# Editing a minibinder against a Nudix hydrolase domain

The target is a Nudix hydrolase domain-containing protein from *Burkholderia ubonensis*, and the sequence used here may be only one domain of it. Nudix hydrolases typically cleave nucleoside diphosphates linked to another chemical group.

Target sequence: MSIRQIATGHMSPKQMDCAFLWLYCMDGRPYKKYLGEGVPSTMPMVLALLRWDGRFGTMGGKLDPGESLHEALSRESCEEANFWLPKDAELEALGTFQDGDWHIHSFALEVSYAELVEARAKASSSSSQASPECAGWVIAPMGDYRPEEDGPRGVDAFLANHFASTAKLEFEVLLSKIRARALVSLT

The binder is a 66-residue minibinder, with a long N-terminal helix followed by three strands.

Starting binder sequence: DDIEYILIAVVSKAANKVAKNFDDLPETKTKTYKLKLKDGSKIEIDVDIIKEGDGASLTATVRREQ

In silico complex, binder last:
Amino acid sequence: MSIRQIATGHMSPKQMDCAFLWLYCMDGRPYKKYLGEGVPSTMPMVLALLRWDGRFGTMGGKLDPGESLHEALSRESCEEANFWLPKDAELEALGTFQDGDWHIHSFALEVSYAELVEARAKASSSSSQASPECAGWVIAPMGDYRPEEDGPRGVDAFLANHFASTAKLEFEVLLSKIRARALVSLT
Amino acid sequence: DDIEYILIAVVSKAANKVAKNFDDLPETKTKTYKLKLKDGSKIEIDVDIIKEGDGASLTATVRREQ
């Protein structure tokens, strides 16, 4: 089984760089009706941006001249979502992905469910300087719900949507890192 | 599918290290990760790293334990 990815954080020689941030939690509280019997009452969840073209993404954008990746994340998260990124935030690098000449530098930050809910509320406020392409913000499941005859629920239903640029690959890395935590012994 | 999640996480970890040391990275390199799963079994993952242009390609392969 083989997987390919370019070197994380490697800047574009053409200065065509974007930085993106996925906020997620491990203690999300899903609607219990769709959970299977005996399944924990919490699951991981992610904040996602619905674009006007119907595709999902997250907060972020092009680096300004002279910006570091962290500076760009801080500026874009504040402008798009009213989210203040702490200077000492422990960002998880998901990778650097290529879309043509663009280098897409993607990061994740774990927050509490309460913080994720607050972030969605702030991102949705009329005072937000949301991207002109933003149609809205949602909290999406990263866990499994009980399937139904008419199709998947939970993360599989979310993954069935269309994503912008490299956003699906970025989210799949995040999802895989979270799932790998459950499979590997803590040593 | 469980192994696939682990492979993706390991590739992401390896890619972060490559980015930190990119200028000193040889044209090809292999790094091996040894992991113990929650069921007590052990796996080894070889990550082949190849410089390509201004970046690197990483390929992860699981080696079976006997």
């Amino acid at each position: 089984m083989s997987i390919r990815q370019i070197a994380t954080g490697h800047m574009s020689p053409k200065q065509m760089d974007c930085a993106f941030l996925w906020l997620y939690c491990m203690d999300g509280r899903p609607y219990k009706k769709y959970l299977g019997e005996g399944v924990p009452s919490t699951m991981p969840m992610v904040l996602a941006l619905l674009r006007w073209d119907g595709r999902f993404g997250t907060m972020g954008g092009k680096l300004d001249p002279g910006e570091s990746l962290h500076e760009a994340l801080s500026r874009e998260s504040c402008e798009e979502a009213n989210f203040w990124l702490p200077k000492d935030a422990e960002l998880e690098a998901l990778g650097t992905f290529q879309d043509g000449d663009w280098h897409i530098h993607s990061f994740a930050l774990e927050v509490s469910y309460a913080e994720l809910v607050e972030a969605r509320a702030k991102a949705s406020s009329s005072s937000s300087q949301a991207s002109p392409e933003c149609a809205g913000w949602v909290i999406a499941p990263m866990g499994d719900y009980r399937p139904e005859e008419d199709g998947p629920r939970g993360v599989d239903a979310f993954l069935a949507n269309h994503f912008a640029s490299t956003a699906k690959l970025e989210f799949e890395v995040l999802l895989s890192k979270i799932r790998a935590r459950a499979l590997v012994s803590l040593t | 599918d469980d192994i696939e999640y682990i492979l993706i996480a390991v590739v992401s970890k390896a890619a972060n290290k490559v980015a930190k040391n990119f200028d000193d990275l040889p044209e090809t390199k292999t790094k091996t990760y040894k992991l113990k799963l929650k069921d007590g079994s052990k796996i080894e993952i070889d990550v082949d790293i190849i410089k390509e242009g201004d970046g690197a390609s990483l390929t992860a392969t699981v080696r079976r334990e006997q």

The site on the target combines three stretches: an N-terminal loop (R4 to H10), a strand segment (A93 to Q98), and a C-terminal helix with the loop after it (E172 to S185). It offers greasy patches around I6, V173, A180 and L183, positive charge at R4 and R179, and exposed backbone that can pair with a binder.

Nothing here was measured: the structures are computed, and each shift in binding reflects how a structure prediction model scores that variant's interface. The model finds no reliable position for the starting binder on the target, so its contacts cannot be read. Each candidate is compared with the parent sequence, the best design so far.

## 1. N16->E

This replacement puts a negative charge in the middle of the binder's helix. The candidate is predicted to bind about as well as the parent sequence, which stays as it is. Neither version settles into a dependable pose, so there are no contacts to explain the result.

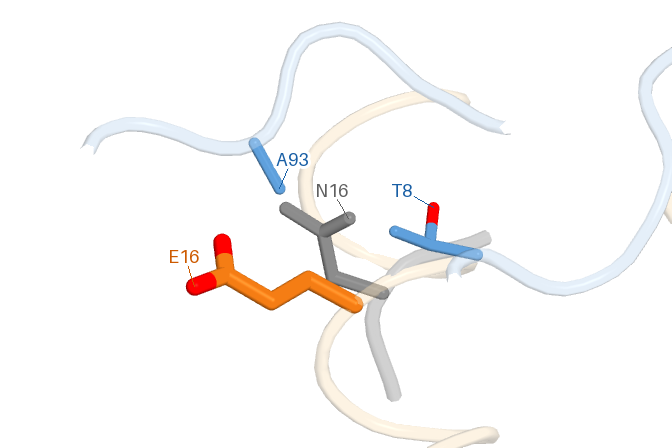
Close-up of N16->E in the binder, with the old side chain gray, the new one orange, and target residues T8 and A93 blue. In every panel, a dashed line is a polar contact in that particular model; the description keeps to bonds found in a majority of the models.

## 2. A19->G

Position 19 lies further along the same helix, and the replacement removes its only side-chain carbon. The candidate is a much better predicted binder and becomes the parent sequence, now carrying G19. The model now places the binder with confidence, and G19 lies lightly against the target's A7, T8 and H10. The smaller residue may simply leave more room beside that loop.

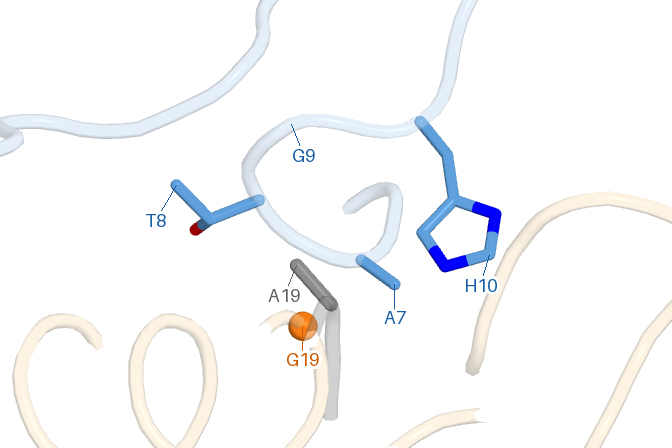
Close-up of A19->G in the binder, beside target residues A7, T8, G9 and H10.

## 3. Y5->R + E52->V

One replacement is near the start of the helix, the other on strand 2. Together they are predicted to impair binding severely, and the parent sequence is kept. In the parent, Y5 lies against the target's S176 and R179 and hydrogen-bonds to R179, while E52 forms a salt bridge with R4. The new pair leaves no trustworthy pose. A likely reason is charge: R5 would face the like-charged R179, and V52 cannot pair with R4. The two effects cannot be separated here.

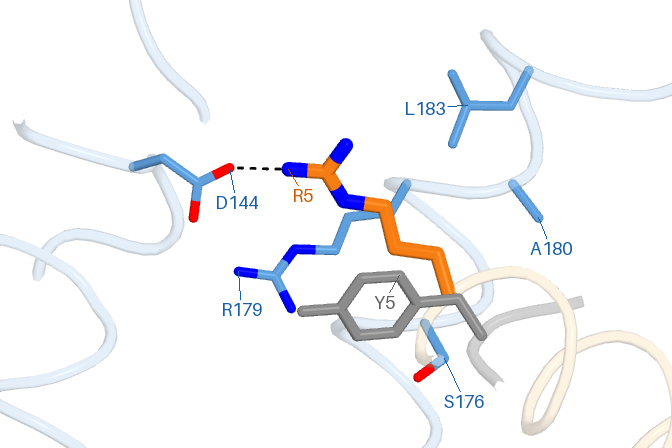
Close-up of Y5->R in the binder, with target residues D144, S176, R179, A180 and L183.

## 4. F22->Q + L58->F

The first position is at the far end of the helix, the second on strand 3. This candidate is a poorer predicted binder, so neither replacement is carried forward. F22 had packed against the target's A7 and H10, and Q22 only grazes them. F58, by contrast, gains packing on Q5 and I6 where L58 had made light contact. The loss of an aromatic surface at 22 may outweigh that gain, though the pair does not prove it.

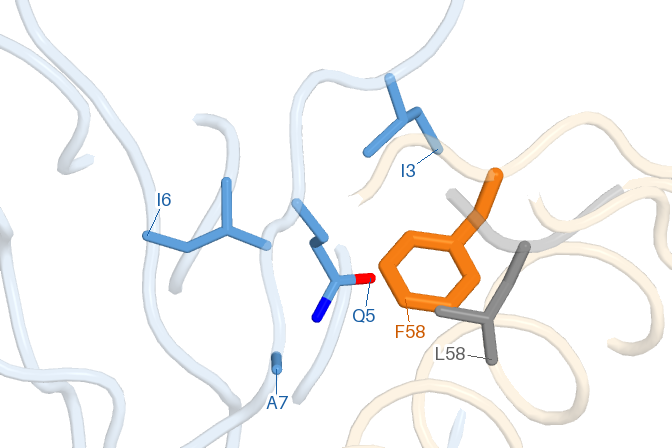
Close-up of L58->F in the binder, with target residues I3, Q5, I6 and A7.

## 5. N16->Q + A60->K

Here the helix position gets a longer amide, and a small residue on strand 3 becomes a long, charged one. The candidate is predicted to bind far worse, and the parent sequence stands. N16 had packed on the target's T8 and A93, with its side chain hydrogen-bonding to T8 and to the backbone of A93. A60 sat lightly by M1 and S2. Both sets of contacts vanish along with the confident pose. Extra side-chain bulk may be the problem, but which position matters more is unresolved.

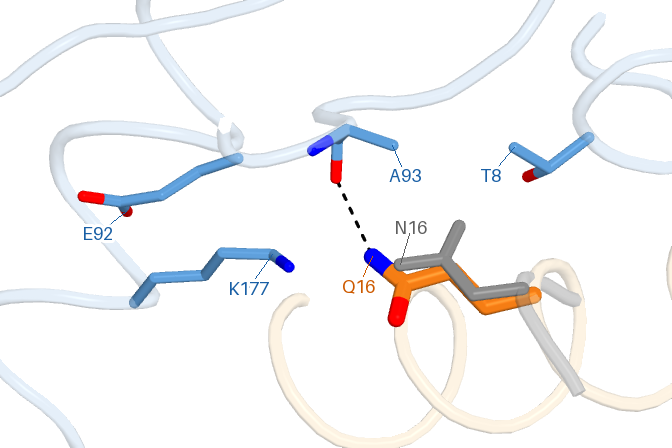
Close-up of N16->Q in the binder, with target residues T8, E92, A93 and K177.

## 6. Y5->S

This single replacement trades the helix's aromatic ring for a small hydroxyl side chain. It is predicted to impair binding, and Y5 stays in the parent sequence. S5 only brushes the target's S176, R179 and A180, losing both the packing and the hydrogen bond to R179. New packing by the binder's D54 on H10 does not make up for this. The likely cause is the lost ring, which could cover much more of the target's helix.

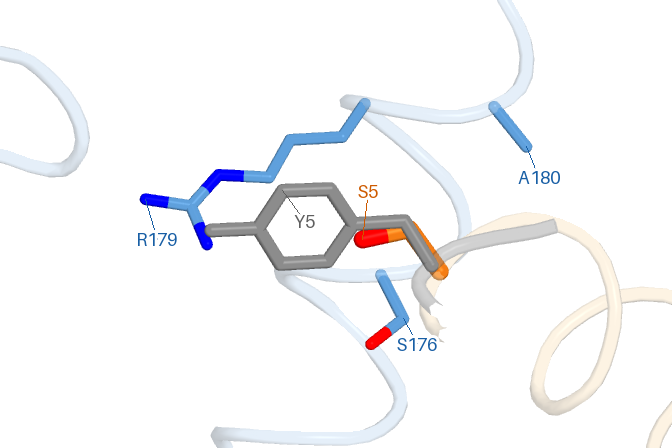
Close-up of Y5->S in the binder, with target residues S176, R179 and A180.

## 7. K36->A + G55->N

Strand 1 loses a long, charged side chain, while strand 3 gains a polar one near its start. The candidate is a better predicted binder, and both replacements join G19 in the parent sequence. Position 36 keeps its backbone pairing with the target's S185, which does not depend on the side chain. N55 now packs on H10, where G55 had only skimmed I6 and A7. That added polar surface beside the histidine may help, but the pair was not split.

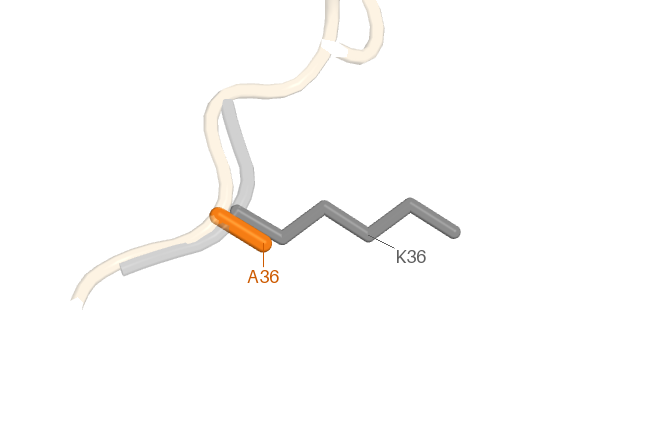
Close-up of K36->A in the binder, with no target residue close enough to be drawn.

## 8. I8->T + N16->E

Both replacements are on the helix, and both make it more polar or charged. Predicted binding gets worse, so the parent sequence is unchanged. T8 of the binder still packs on the target's V173 and S176 but loses I3. E16 packs on A93 without the hydrogen bonds that N16 made to the target's T8 and A93. Nearby, the binder's S12 and A15 pick up contacts with Q5, A93 and A7. Less greasy surface at position 8 is a plausible cause, but the change at 16 clouds the picture.

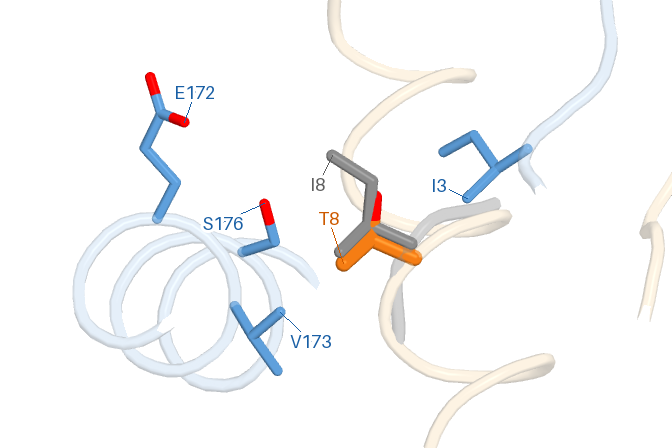
Close-up of I8->T in the binder, with target residues I3, E172, V173 and S176.

## 9. N16->T + K38->F

The helix position becomes a smaller polar residue, and the loop after strand 1 gains an aromatic ring. The candidate is predicted to bind about equally well, so it does not replace the parent sequence. T16 makes only faint contact with the target's T8 and A93. F38 keeps the backbone pairing with L183 and the packing on A182, L183 and V184, and adds S185. The greasy ring may offset the loss at 16, but that remains a guess.

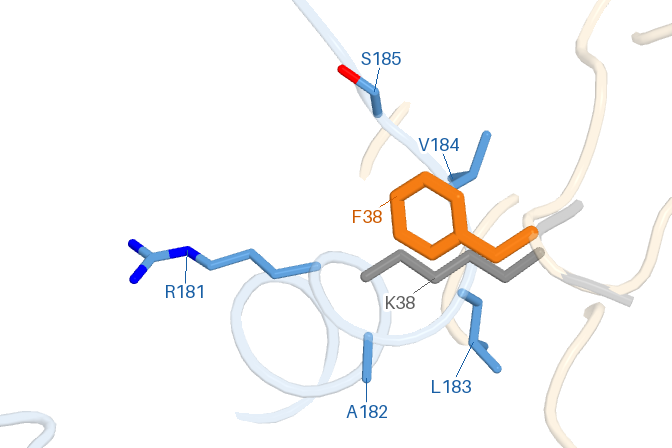
Close-up of K38->F in the binder, with target residues R181, A182, L183, V184 and S185.

## 10. E4->L + E52->R

Each replacement removes a negative charge, one on the helix and one on strand 2. The candidate is a far poorer predicted binder, and both glutamates remain. L4 packs on the target's M1 as E4 did, and also reaches I3. R52 has no lasting contact, whereas E52 had a salt bridge with R4. Two positive charges facing each other is a reasonable explanation, although E4->L came along with it.

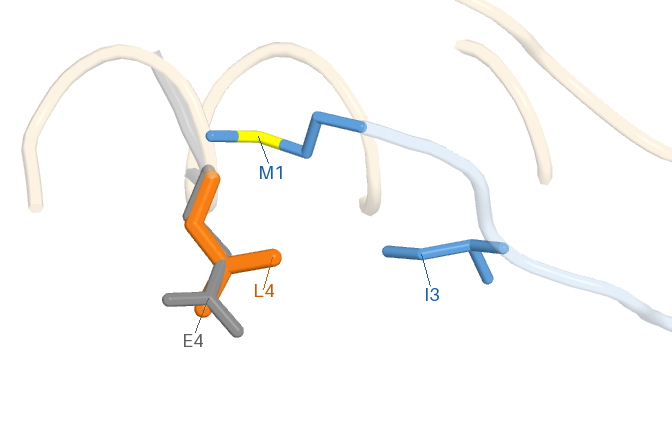
Close-up of E4->L in the binder, with target residues M1 and I3.

## 11. I6->T + L58->E

Two greasy residues, one on the helix and one on strand 3, become polar and charged. Binding is predicted to be much worse, and the parent sequence keeps both originals. I6 had packed on the target's A180, L183 and V184, and L58 on Q5 and I6 while pairing its backbone with Q5. None of this survives in a pose that can be trusted. Placing polar and charged groups against greasy surface probably costs binding, with the share of each unknown.

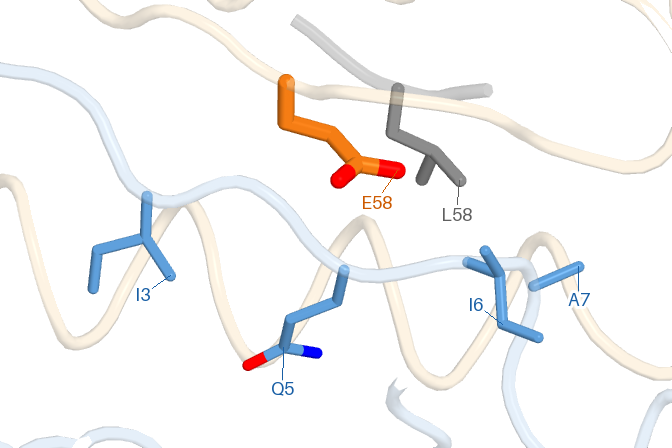
Close-up of L58->E in the binder, with target residues I3, Q5, I6 and A7.

## 12. S57->V

This strand 3 position, beside L58, trades a small hydroxyl side chain for a branched greasy one. The candidate is predicted to bind much as the parent sequence does, and S57 is retained. V57 packs on the target's R4, where S57 had only light contact with R4, Q5 and I6. Elsewhere, the binder's V18 and F22 gain packing on A7 and H10, while D54 loses its hold on H10. These shifts may roughly cancel.

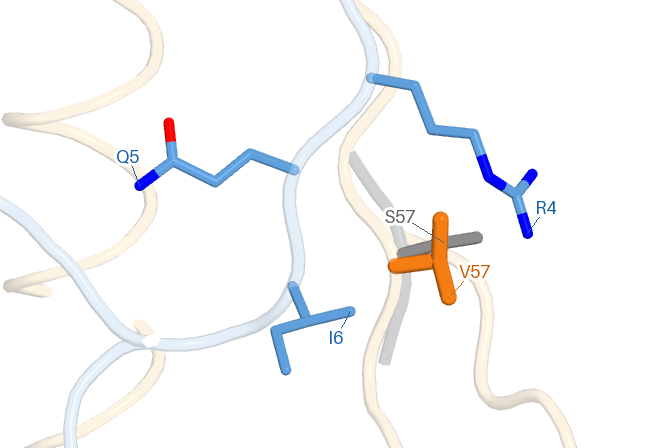
Close-up of S57->V in the binder, with target residues R4, Q5 and I6.

## 13. D48->N + A60->G

Strand 2 loses a negative charge, and strand 3 loses a methyl group. The candidate is predicted to improve binding, so N48 and G60 are added to the parent sequence. Position 48 has no steady target contact before or after, and position 60 keeps its backbone pairing with the target's I3. Slight new packing by the binder's L7 on S2 and V62 on M1 is the only visible gain, and it does not clearly explain the result.

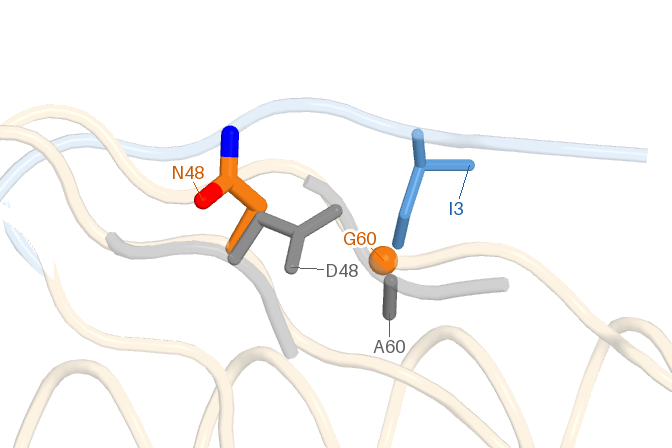
Close-up of A60->G and D48->N in the binder, with target residue I3.

## 14. A36->K + S57->V

The first replacement restores the original lysine on strand 1, and the second puts valine on strand 3 again. This candidate is a poorer predicted binder, and A36 and S57 stay. K36 still pairs its backbone with the target's S185, and V57 packs on R4. The binder's E52 also gains a salt bridge with R4, and F22 packs on H10, but N55 loses its packing there. The contacts give no firm reason for the decline.

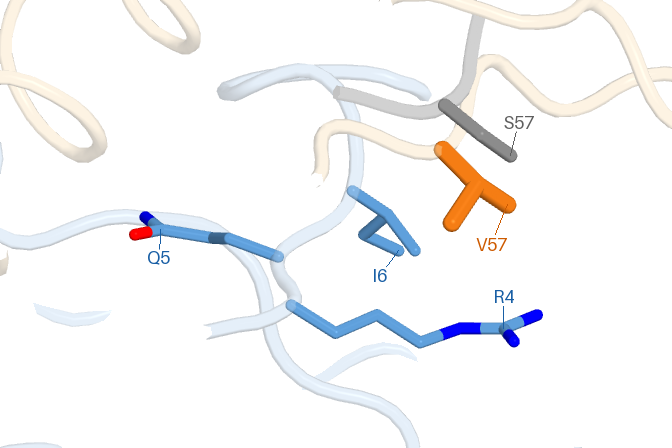
Close-up of S57->V in the binder, with target residues R4, Q5 and I6.

## 15. A36->K + T59->E

Lysine returns to strand 1, this time with a negative charge on strand 3. The candidate shows no real change in predicted binding, and the parent sequence carries on. K36 keeps the backbone pairing with S185. E59 packs on the target's R4 and forms a salt bridge with it, where T59 had made only light contact. Opposite charges suit each other, yet the new bridge brings no visible net benefit.

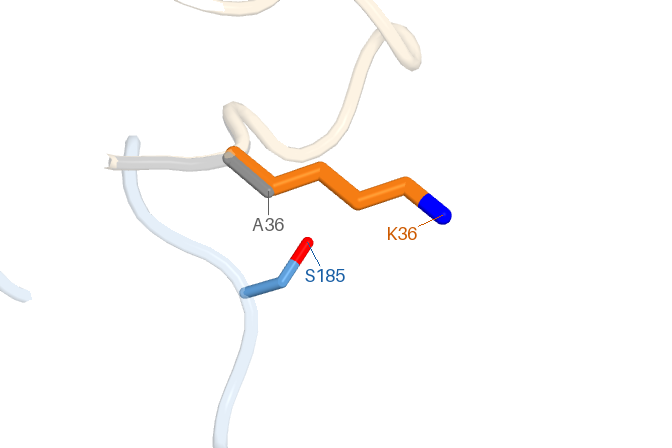
Close-up of A36->K in the binder, with target residue S185.

## 16. S57->V

The same valine now stands alone in the current parent sequence. It is predicted to bind far worse, so S57 remains. V57 again packs on the target's R4, and the binder's E52 again gains its salt bridge with R4. Local contacts therefore look richer, not poorer, and they do not account for the drop. The effect of this replacement evidently depends on the surrounding sequence.

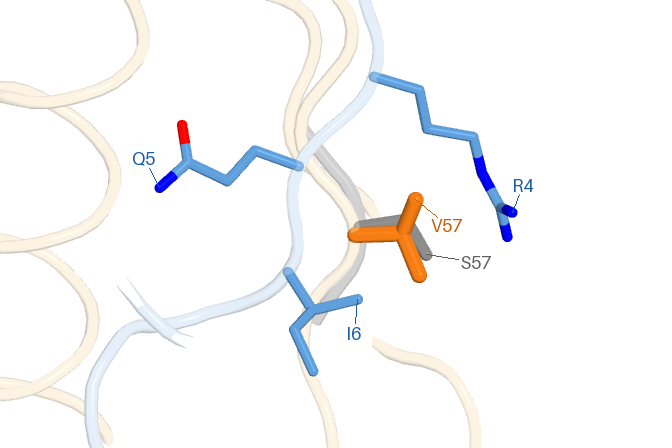
Close-up of S57->V in the binder, with target residues R4, Q5 and I6.

## 17. I8->T

This helix replacement, seen earlier beside a change at 16, is now on its own. The candidate is predicted to bind worse, and I8 is kept. The binder's T8 holds on to the target's V173 and S176 but no longer packs on I3. Threonine is smaller and more polar than isoleucine, so it probably covers this greasy patch less well.

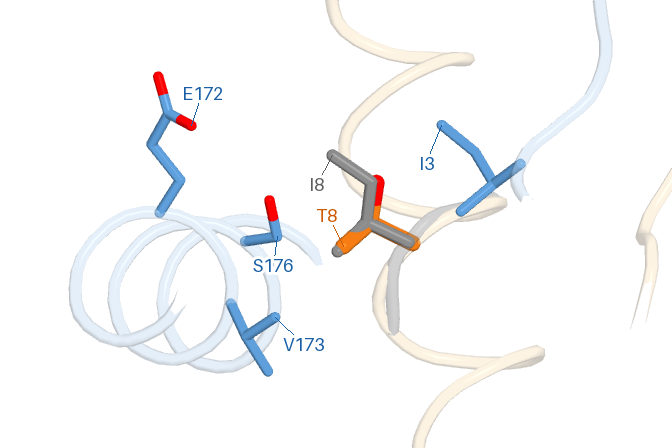
Close-up of I8->T in the binder, with target residues I3, E172, V173 and S176.

## 18. L7->R + K13->L

Both positions are on the helix, and the pair swaps a greasy residue for a charged one and the reverse. The candidate is a better predicted binder, so R7 and L13 enter the parent sequence. L7 had packed on the target's M1, S2 and I3, while R7 has no steady contact, and position 13 has none either way. The binder's E4, I8 and V11 also lose packing on M1 or I3. In return, A15 gains a backbone hydrogen bond to T8, E52 a salt bridge with R4, and N55 a hydrogen bond to Q98. These polar gains may outweigh the greasy losses, but neither replacement can be credited alone.

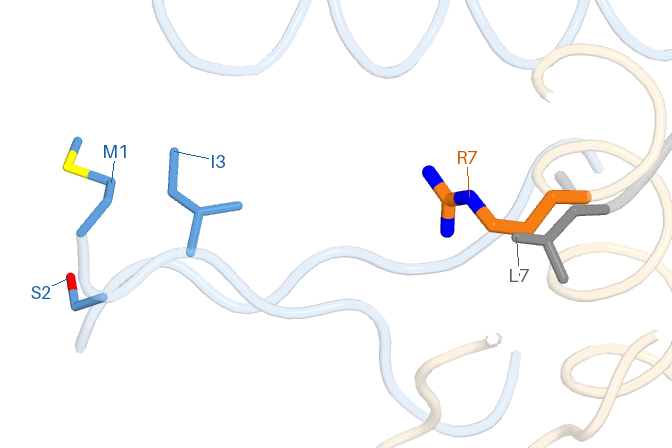
Close-up of L7->R in the binder, with target residues M1, S2 and I3.

## The best design

The overall best is this last candidate, with R7, L13, G19, A36, N48, N55 and G60. It is a much better predicted binder than the starting sequence, and the model places it with confidence.

Final binder sequence: DDIEYIRIAVVSLAANKVGKNFDDLPETKTKTYKLALKDGSKIEIDVNIIKEGDNASLTGTVRREQ

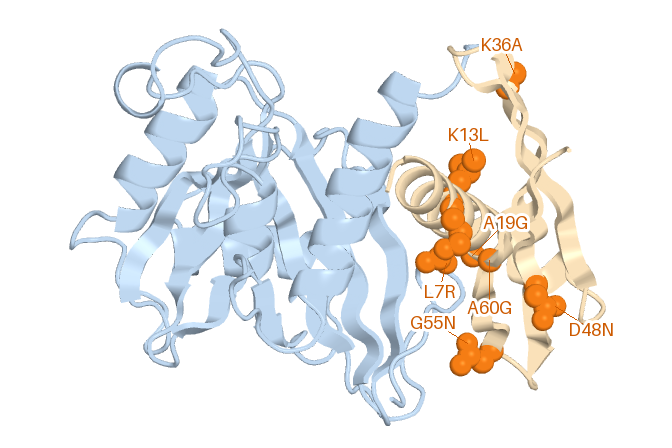
The whole final complex, with the target pale blue, the binder pale orange, and the side chains that differ from the start shown as orange spheres.

## What this target wants from a binder

The predictions favor a helix with a greasy, partly aromatic face against the target's C-terminal helix. Y5 should stay aromatic, able to cover S176 and R179 and hydrogen-bond to R179: serine alone does worse. I8 should stay greasy against V173, since threonine alone also does worse. I6 fits the patch of A180, L183 and V184, though its only replacement came together with one at L58.

Further along the helix, glycine at 19 has the clearest support, having been tried alone with a large gain. N16 makes several polar contacts with T8 and A93, but its importance is unsettled, because threonine there, alongside F38, costs nothing overall.

On the strands, backbone pairing with S185, L183, Q5, A7 and I3 does much of the holding. Position 36 therefore tolerates either alanine or lysine. L58 suits the greasy edge near I6, and a small residue seems preferable at 60, though both were tested only in pairs. Serine is the safer choice at 57, as valine ranges from neutral to much worse.

Near R4, a negative charge at 52 makes sense, and both of its replacements accompanied large losses, though never alone. N55 gives useful polar contact with H10 and Q98.

What to avoid is positive charge facing R4 or R179, and polar or charged groups in the greasy patches. More contact is not always better, either: valine at 57 adds packing without benefit, and the final design gives up greasy contacts around M1 and I3.